# Mutating a nanobody against an HK97 gp10 family phage protein

The target is an HK97 gp10 family phage protein from Lachnospiraceae, or possibly one domain of it: MAQFSVEGLDNLMKDLSDLEFDRIAPMMLEEAVPILEKNVKRREALHRVSGDMQSSIKPTTARRGRDGYSISVRPTGNDRKGVSNMEKMVYLENGTSKQAATPVISPAVRESEEDVCRKMQEVFDREVDL

The starting binder is a nanobody (VHH): QVQLQESGGGLVQAGGSLRLSCAASRSLSPAYSANWYRQPPGMQRELVATIGILGVTNYADSVKGRFTISRDRARNTVYLQMNSLKPEDTGVYYCNAKEFRFETGRSYEYWGQGTQVTVSS

In silico complex, binder last:
Amino acid sequence: MAQFSVEGLDNLMKDLSDLEFDRIAPMMLEEAVPILEKNVKRREALHRVSGDMQSSIKPTTARRGRDGYSISVRPTGNDRKGVSNMEKMVYLENGTSKQAATPVISPAVRESEEDVCRKMQEVFDREVDL
Amino acid sequence: QVQLQESGGGLVQAGGSLRLSCAASRSLSPAYSANWYRQPPGMQRELVATIGILGVTNYADSVKGRFTISRDRARNTVYLQMNSLKPEDTGVYYCNAKEFRFETGRSYEYWGQGTQVTVSS
């Protein structure tokens, strides 16, 4: 799965309430995740003729964990043959004994980093009003 | 990766003033907080002053009303104005910063090397 996180920001935001962290961190991630979704879909399309895998690629909501918030983009469900779309993406990413790796996730994350960063900072600047 | 460099320490007589500066080696993200610590001779390091992301300040009881922490974001510098200095303010003063980096989605902590402040009676 492709993932971005906001970790440790709650420790720096001691001059904000916990409610402001719990509002702003998921907002940063959820407003930025369409960039990652678009790039994962675009790179997956280079490997598929049908749309089953591509239409299965979806973001999660932002999820609170121990260290902060995270959001992911991943394939969902099964194809028409009952094969997991996530499993197929793992085969593309890592390869098999019979097929060389053709990564989708790691290049999509790398391609997305600058724009995701810019968007997350834009949301922070808007919401924190420095 | 970020170096914090303190300056402005030295020897001063009781009742005097010093201004400490802490310069960061690069522009920090808007999401950072900063702190001043001090370590008196033979004692543990103690927190002196904090400034949060929004600029809310906090001070140790022993320095309230005498010390002021401030920040110049454009110069990537944090200051500690120390007035009405007492011999018990003697120690090594350390700058500390915590930064959330949007590039990684993670927070990082940095320490300076410290600057000596000596207040003579």
């Amino acid at each position: 799965m492709a993932q971005f996180s906001v970790e440790g920001l709650d420790n720096l935001m001691k001059d904000l309430s916990d409610l402001e962290f719990d509002r702003i961190a998921p907002m940063m991630l959820e407003e930025a995740v369409p960039i990652l979704e678009k790039n994962v879909k675009r790179r997956e399309a280079l490997h598929r003729v049908s749309g089953d895998m591509q239409s299965s690629i979806k973001p999660t909501t932002a999820r609170r964990g121990r260290d902060g918030y995270s959001i992911s983009v991943r394939p969902t469900g099964n194809d028409r043959k009952g094969v997991s779309n996530m499993e197929k993406m793992v085969y593309l990413e890592n390869g098999t004994s019979k097929q060389a790796a053709t990564p989708v996730i790691s290049p999509a994350v790398r391609e997305s980093e600058e724009d995701v960063c810019r968007k997350m900072q834009e949301v922070f600047d808007r919401e924190v009003d420095l | 990766q970020v170096q914090l460099q303190e300056s402005g320490g030295g020897l001063v007589q009781a009742g005097g003033s010093l201004r400490l500066s802490c310069a960061a080696s690069r522009s920090l993200s808007p999401a950072y907080s900063a702190n001043w610590y001090r370590q008196p001779p033979g004692m543990q390091r103690e927190l002196v002053a904090t400034i949060g992301i929004l600029g809310v300040t906090n001070y140790a009881d022993s320095v309230k009303g005498r010390f002021t922490i401030s920040r110049d974001r454009a110069r990537n510098t944090v200051y500690l104005q120390m007035n009405s200095l007492k011999p018990e303010d003697t120690g090594v003063y350390y700058c500390n910063a915590k930064e959330f980096r949007f590039e990684t989605g993670r927070s990082y902590e940095y320490w300076g090397q410290g600057t000596q402040v000596t207040v003579s009676s």

The site combines hydrophobic helical residues of the target (L9, L12, M13, M28, M120, F124) with a strand carrying V6 and E7 and a loop carrying D15 and L16. Of the nanobody's binding loops, CDR1 lies by target Q121 and F124, CDR2 lies by target D15, and CDR3 spans strand and helices.

All structures and outcomes here come from a structural model and remain predictions, untested by experiment. Numbering is sequential along each chain, not by an antibody scheme. From here on, residues belong to the binder unless marked as the target's. Each candidate is compared with its parent sequence, the best design so far.

## S33Y

S33 in CDR1 only grazes target L12. With tyrosine here, the candidate is predicted to bind worse, and serine stays. The ring rests against target L12 and K14, so the added contact does not explain the decline.

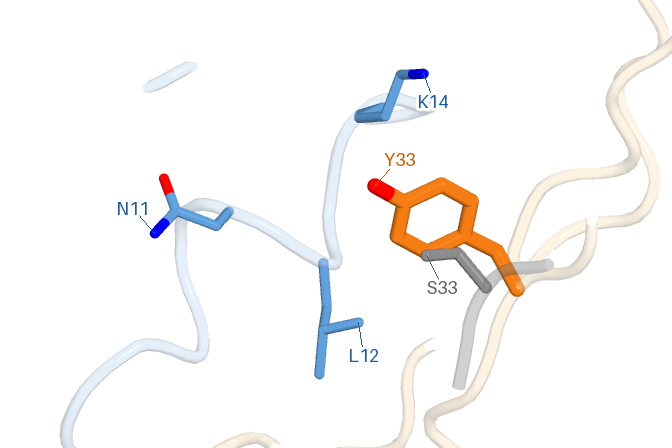
S33Y, with the old side chain in gray, the new one in orange, and target N11, L12 and K14 in blue. Here and below, any dashes link polar atoms that lie close in one sampled model; only those that persist from model to model count as bonds in the text.

## S107T

S107 in CDR3 pairs its backbone with that of target E7, makes further hydrogen bonds to the backbone of target E7 and G8, and lies against the latter. The threonine candidate is superior by the score and becomes the parent sequence.

T107 keeps these interactions, adds a hydrogen bond to the backbone of target L9, and touches target L12. Threonine probably suits the position because it retains the hydroxyl while offering a methyl group to the nearby leucine.

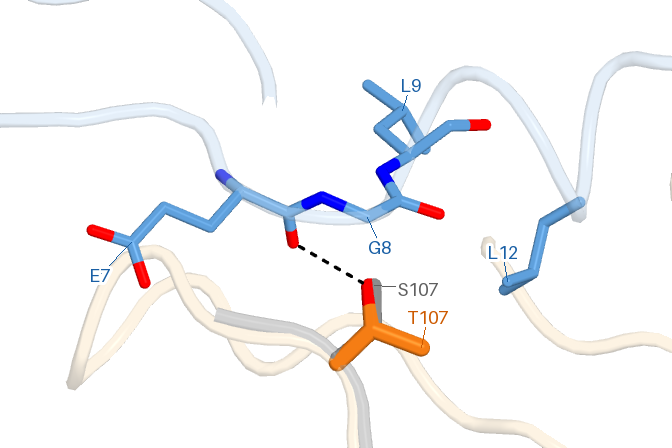
S107T beside target E7, G8, L9 and L12.

## L54F/E103G/R106S

L54 in CDR2 contacts target D15 and L16, with a backbone hydrogen bond to the aspartate. In CDR3, E103 brushes target C117, and R106 forms a salt bridge with target E7.

Predicted binding is far worse, so the parent sequence stands. The candidate cannot be placed reliably on the target. A bulky ring, a more flexible loop and the removal of a charge partner could each contribute.

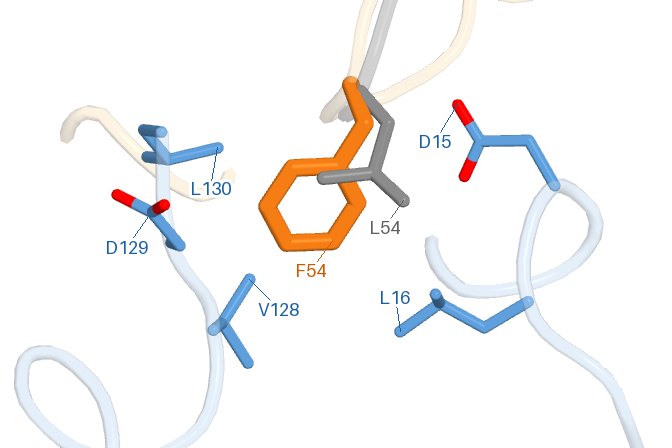
L54F, laid onto the parent's pose, near target D15, L16, V128 and L130.

## S33Y/I53F

S33 has marginal contact with target L12, while I53 in CDR2 sits against target L12 and M13 and bonds through its backbone to target D15. The double mutant is far inferior by the score and is dropped.

No dependable binding geometry emerges. S33Y was already unfavorable in the starting design, and a second aromatic ring may crowd the surface around target L12.

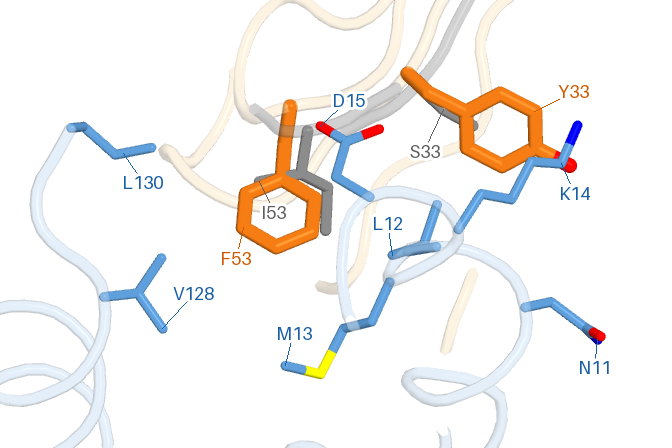
S33Y and I53F with target residues N11 through D15, V128 and L130.

## G52N/T107N

G52 in CDR2 scarcely reaches target D15, whereas T107 hydrogen-bonds along target E7, G8 and L9 and touches target L12. With two asparagines, the nanobody is predicted to bind far worse, and neither is kept.

Its placement is uncertain. Asparagine lacks threonine's hydroxyl and methyl groups and needs more room than glycine, so either mutation could be responsible.

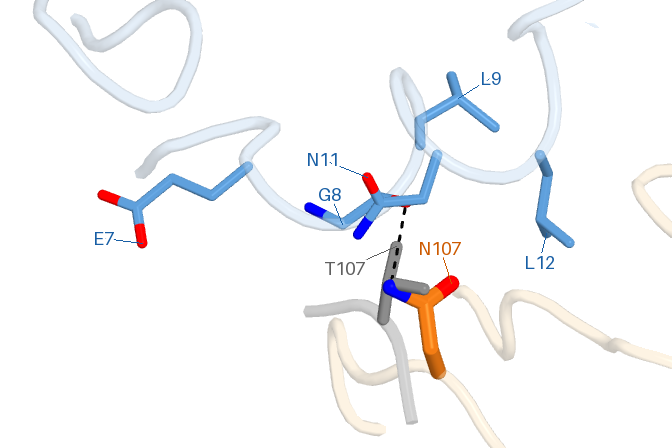
T107N beside target E7, G8, L9, N11 and L12.

## I53L/L54F/V56G

Within CDR2, I53 contacts target L12 and M13, L54 contacts target D15 and L16, and V56 leans on target D15. By the score, this combination is far inferior to the parent sequence, which is retained.

L53 holds only target L12, F54 moves to target E20, I24 and V128, and G56 has no consistent partner. The backbone bonds from positions 53 to 55 to target D15 disappear. The loop appears to have shifted, though no single mutation can be blamed.

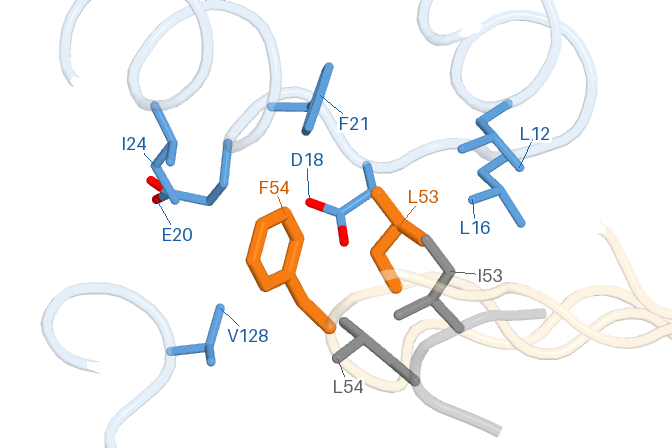
I53L and L54F among target L12, L16, E20, I24 and V128.

## L54F/F100L/G105A

L54 lies against target D15 and L16. In CDR3, F100 nestles among target V6, L9 and M28, and G105 pairs backbone to backbone with target E7.

The candidate is predicted to bind much worse and is discarded. Without a trustworthy pose, the cause is unclear. Leucine may underfill the space at 100, or the larger residues at 54 and 105 may fit poorly.

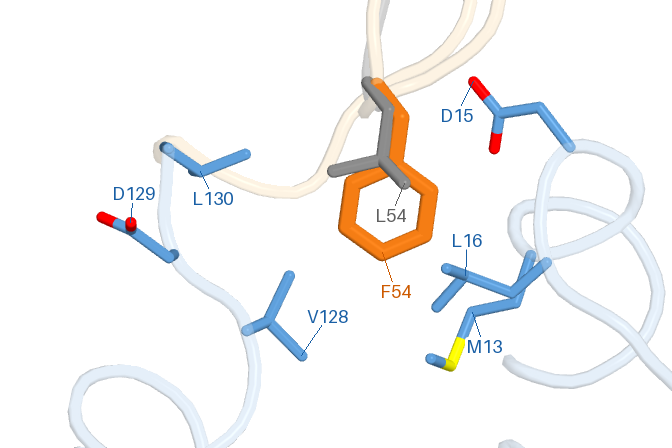
L54F, superimposed on the parent's pose, with target M13, D15, L16 and L130.

## G105F

G105 has no side chain and meets the target strand through its backbone hydrogen bond to target E7. Phenylalanine makes the design far inferior by the score, so glycine remains.

The ring reaches target F4, C117 and M120, but the strand hydrogen bond is gone. F100 also loses target M28, and G55 loses its bond to target D15. Accommodating the ring probably disturbs the seating of CDR3, at a cost the new contacts cannot repay.

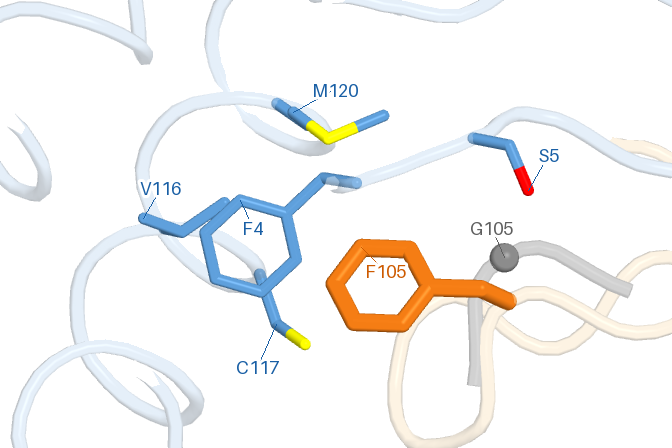
G105F with target F4, S5, V116, C117 and M120.

## P30G/G55T/V56T

In the parent sequence, P30 of CDR1 rests on target F124. In CDR2, the G55 backbone bonds to target D15, which V56 also touches. Much worse binding is predicted for this candidate, and it is set aside.

The nanobody adopts a different pose. G30 skims target F124, D125 and V128, T55 makes no lasting contact, and T56 just reaches target E20. Losing proline's rigidity or reshaping CDR2 may explain the move.

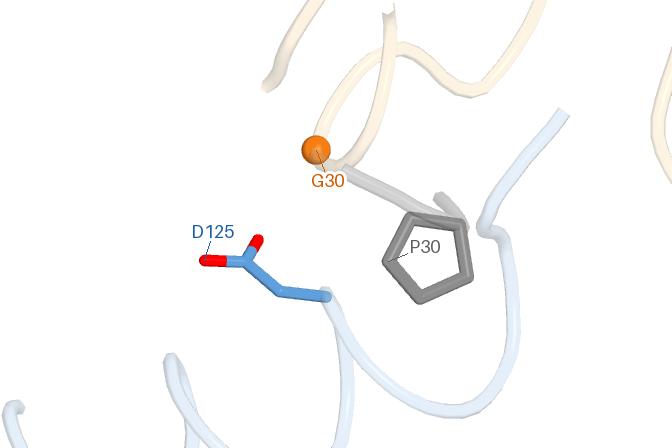
P30G near target D125, with the old binder laid onto the new pose.

## F100K/F102M

Both CDR3 phenylalanines cover largely hydrophobic surface: F100 meets target V6, L9 and M28, and F102 meets target M28, M120, Q121 and F124. The candidate is far inferior by the score, and both rings are retained.

The model finds no convincing pose. Burying lysine's charge among nonpolar residues is probably costly, although its effect cannot be separated from that of the flexible methionine.

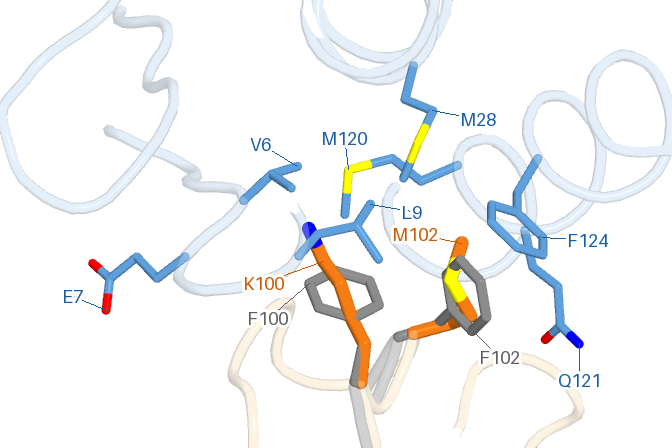
F100K and F102M, laid onto the parent's pose, with target V6, L9, M28, M120 and F124.

## L54I/K98W

L54 touches target D15 and L16, and K98 in CDR3 lies against target L12. This pair is predicted to bind better, and both mutations enter the parent sequence.

I54 and W98 keep the same partners, so the contacts alone do not explain the gain. An uncharged indole may suit target L12 better than lysine does, or isoleucine may fit more snugly.

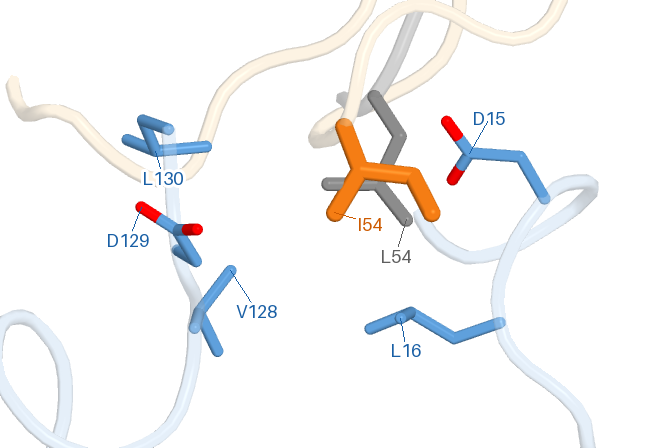
L54I beside target D15, L16, V128, D129 and L130.

## E103R

E103 in CDR3 now rests against target C117. Reversing its charge leaves the score essentially unchanged, and the parent sequence keeps glutamate. R103 makes only glancing contact with the cysteine, suggesting that the sign of the charge matters little here.

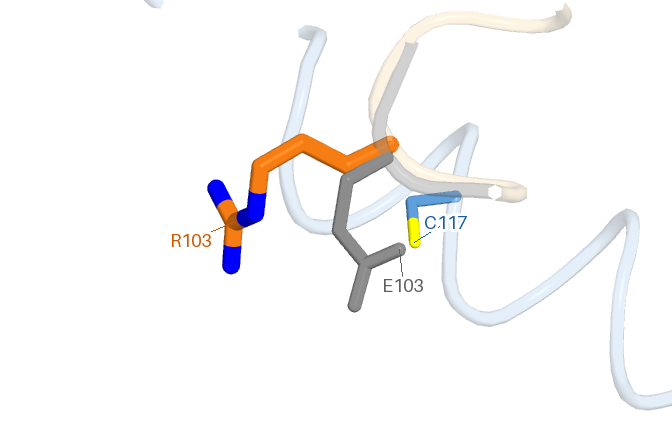
E103R next to target C117.

## I53M/I54V/E103R

I53 currently contacts target L12, I54 contacts target D15 and L16, and E103 contacts target C117. The triple mutant proves superior by the score and becomes the parent sequence.

M53 spans target L12, M13 and F124, while V54 adds target L130. Both keep their backbone bonds to target D15, although W98 loses target L12. Since E103R alone was neutral, the gain probably comes from the CDR2 pair, with a long, flexible methionine and a compact valine together covering more hydrophobic surface.

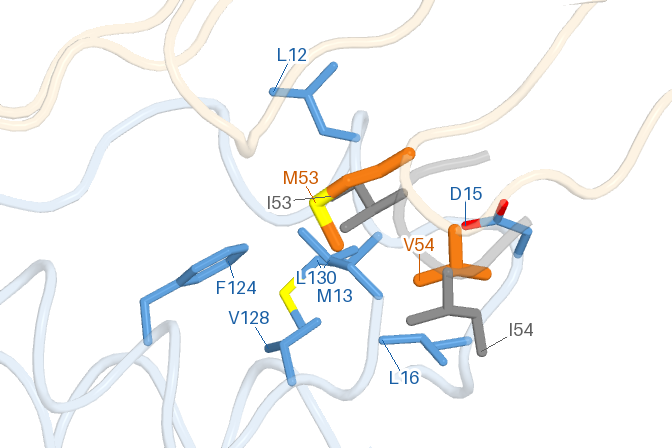
I53M and I54V with target L12, M13, D15, L16, F124 and L130.

## E99D

E99 in CDR3 has only a light contact with target L12. Shortened by one methylene, it gives a candidate predicted to bind far worse, so glutamate stays.

No reliable pose is found, and so slight a contact does not account for the loss. The glutamate may instead help support the shape of CDR3.

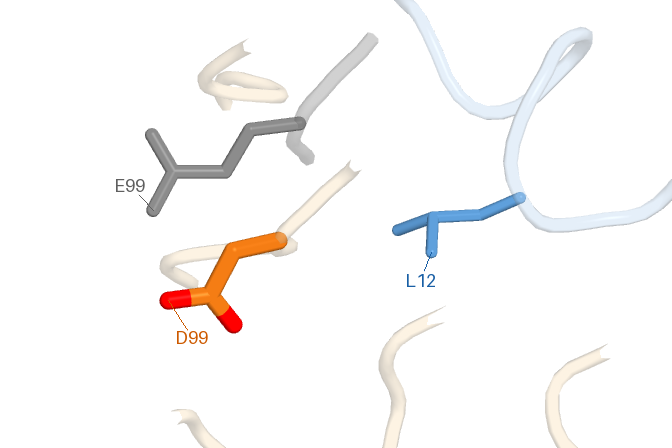
E99D near target L12.

## G55E

G55 in CDR2 hydrogen-bonds through its backbone to target D15. The glutamate candidate is predicted to bind about as well as the parent sequence and is not adopted.

E55 has no persistent partner, M53 and V54 lose their backbone bonds to target D15, and V54 no longer rests against it. These interactions may therefore be dispensable, or offset by something the contacts do not reveal.

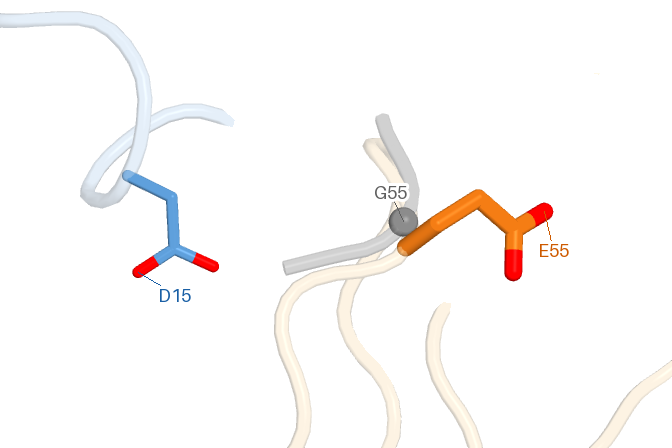
G55E near target D15.

## The design with I53M/L54V/K98W/E103R/S107T

The best design overall, predicted to bind far better than the start and with a confidently modelled interface, is: QVQLQESGGGLVQAGGSLRLSCAASRSLSPAYSANWYRQPPGMQRELVATIGMVGVTNYADSVKGRFTISRDRARNTVYLQMNSLKPEDTGVYYCNAWEFRFRTGRTYEYWGQGTQVTVSS

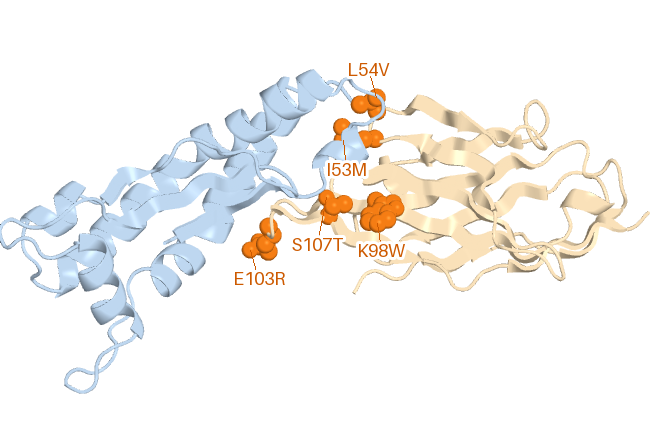
The final complex, with the target in pale blue, the binder in pale orange, and side chains that differ from the start as orange spheres.

## What this target wants from a binder

The predictions favor hydrophobic coverage of the target's helices together with backbone pairing to its strand. F100 and F102 supply aromatic rings around target M28, while P30 and A31 lie against target F124. At target E7, glycine is favored at 105 and threonine at 107, with R106 providing a salt bridge.

In CDR2, the favored side chains are nonpolar and nonaromatic: methionine at 53 and valine at 54. Tryptophan at 98 belongs to a favorable pair, but its own contribution is unknown. Position 103 accepts either charge, and 55 tolerates glutamate.

The predictions argue against tyrosine at 33, phenylalanine at 105 and aspartate at 99. They also disfavor phenylalanine at 53 or 54 and replacement of F100 or F102, though that evidence comes only from combined mutations. Added contacts appear most useful when they leave the CDR3 rings and strand pairing in place.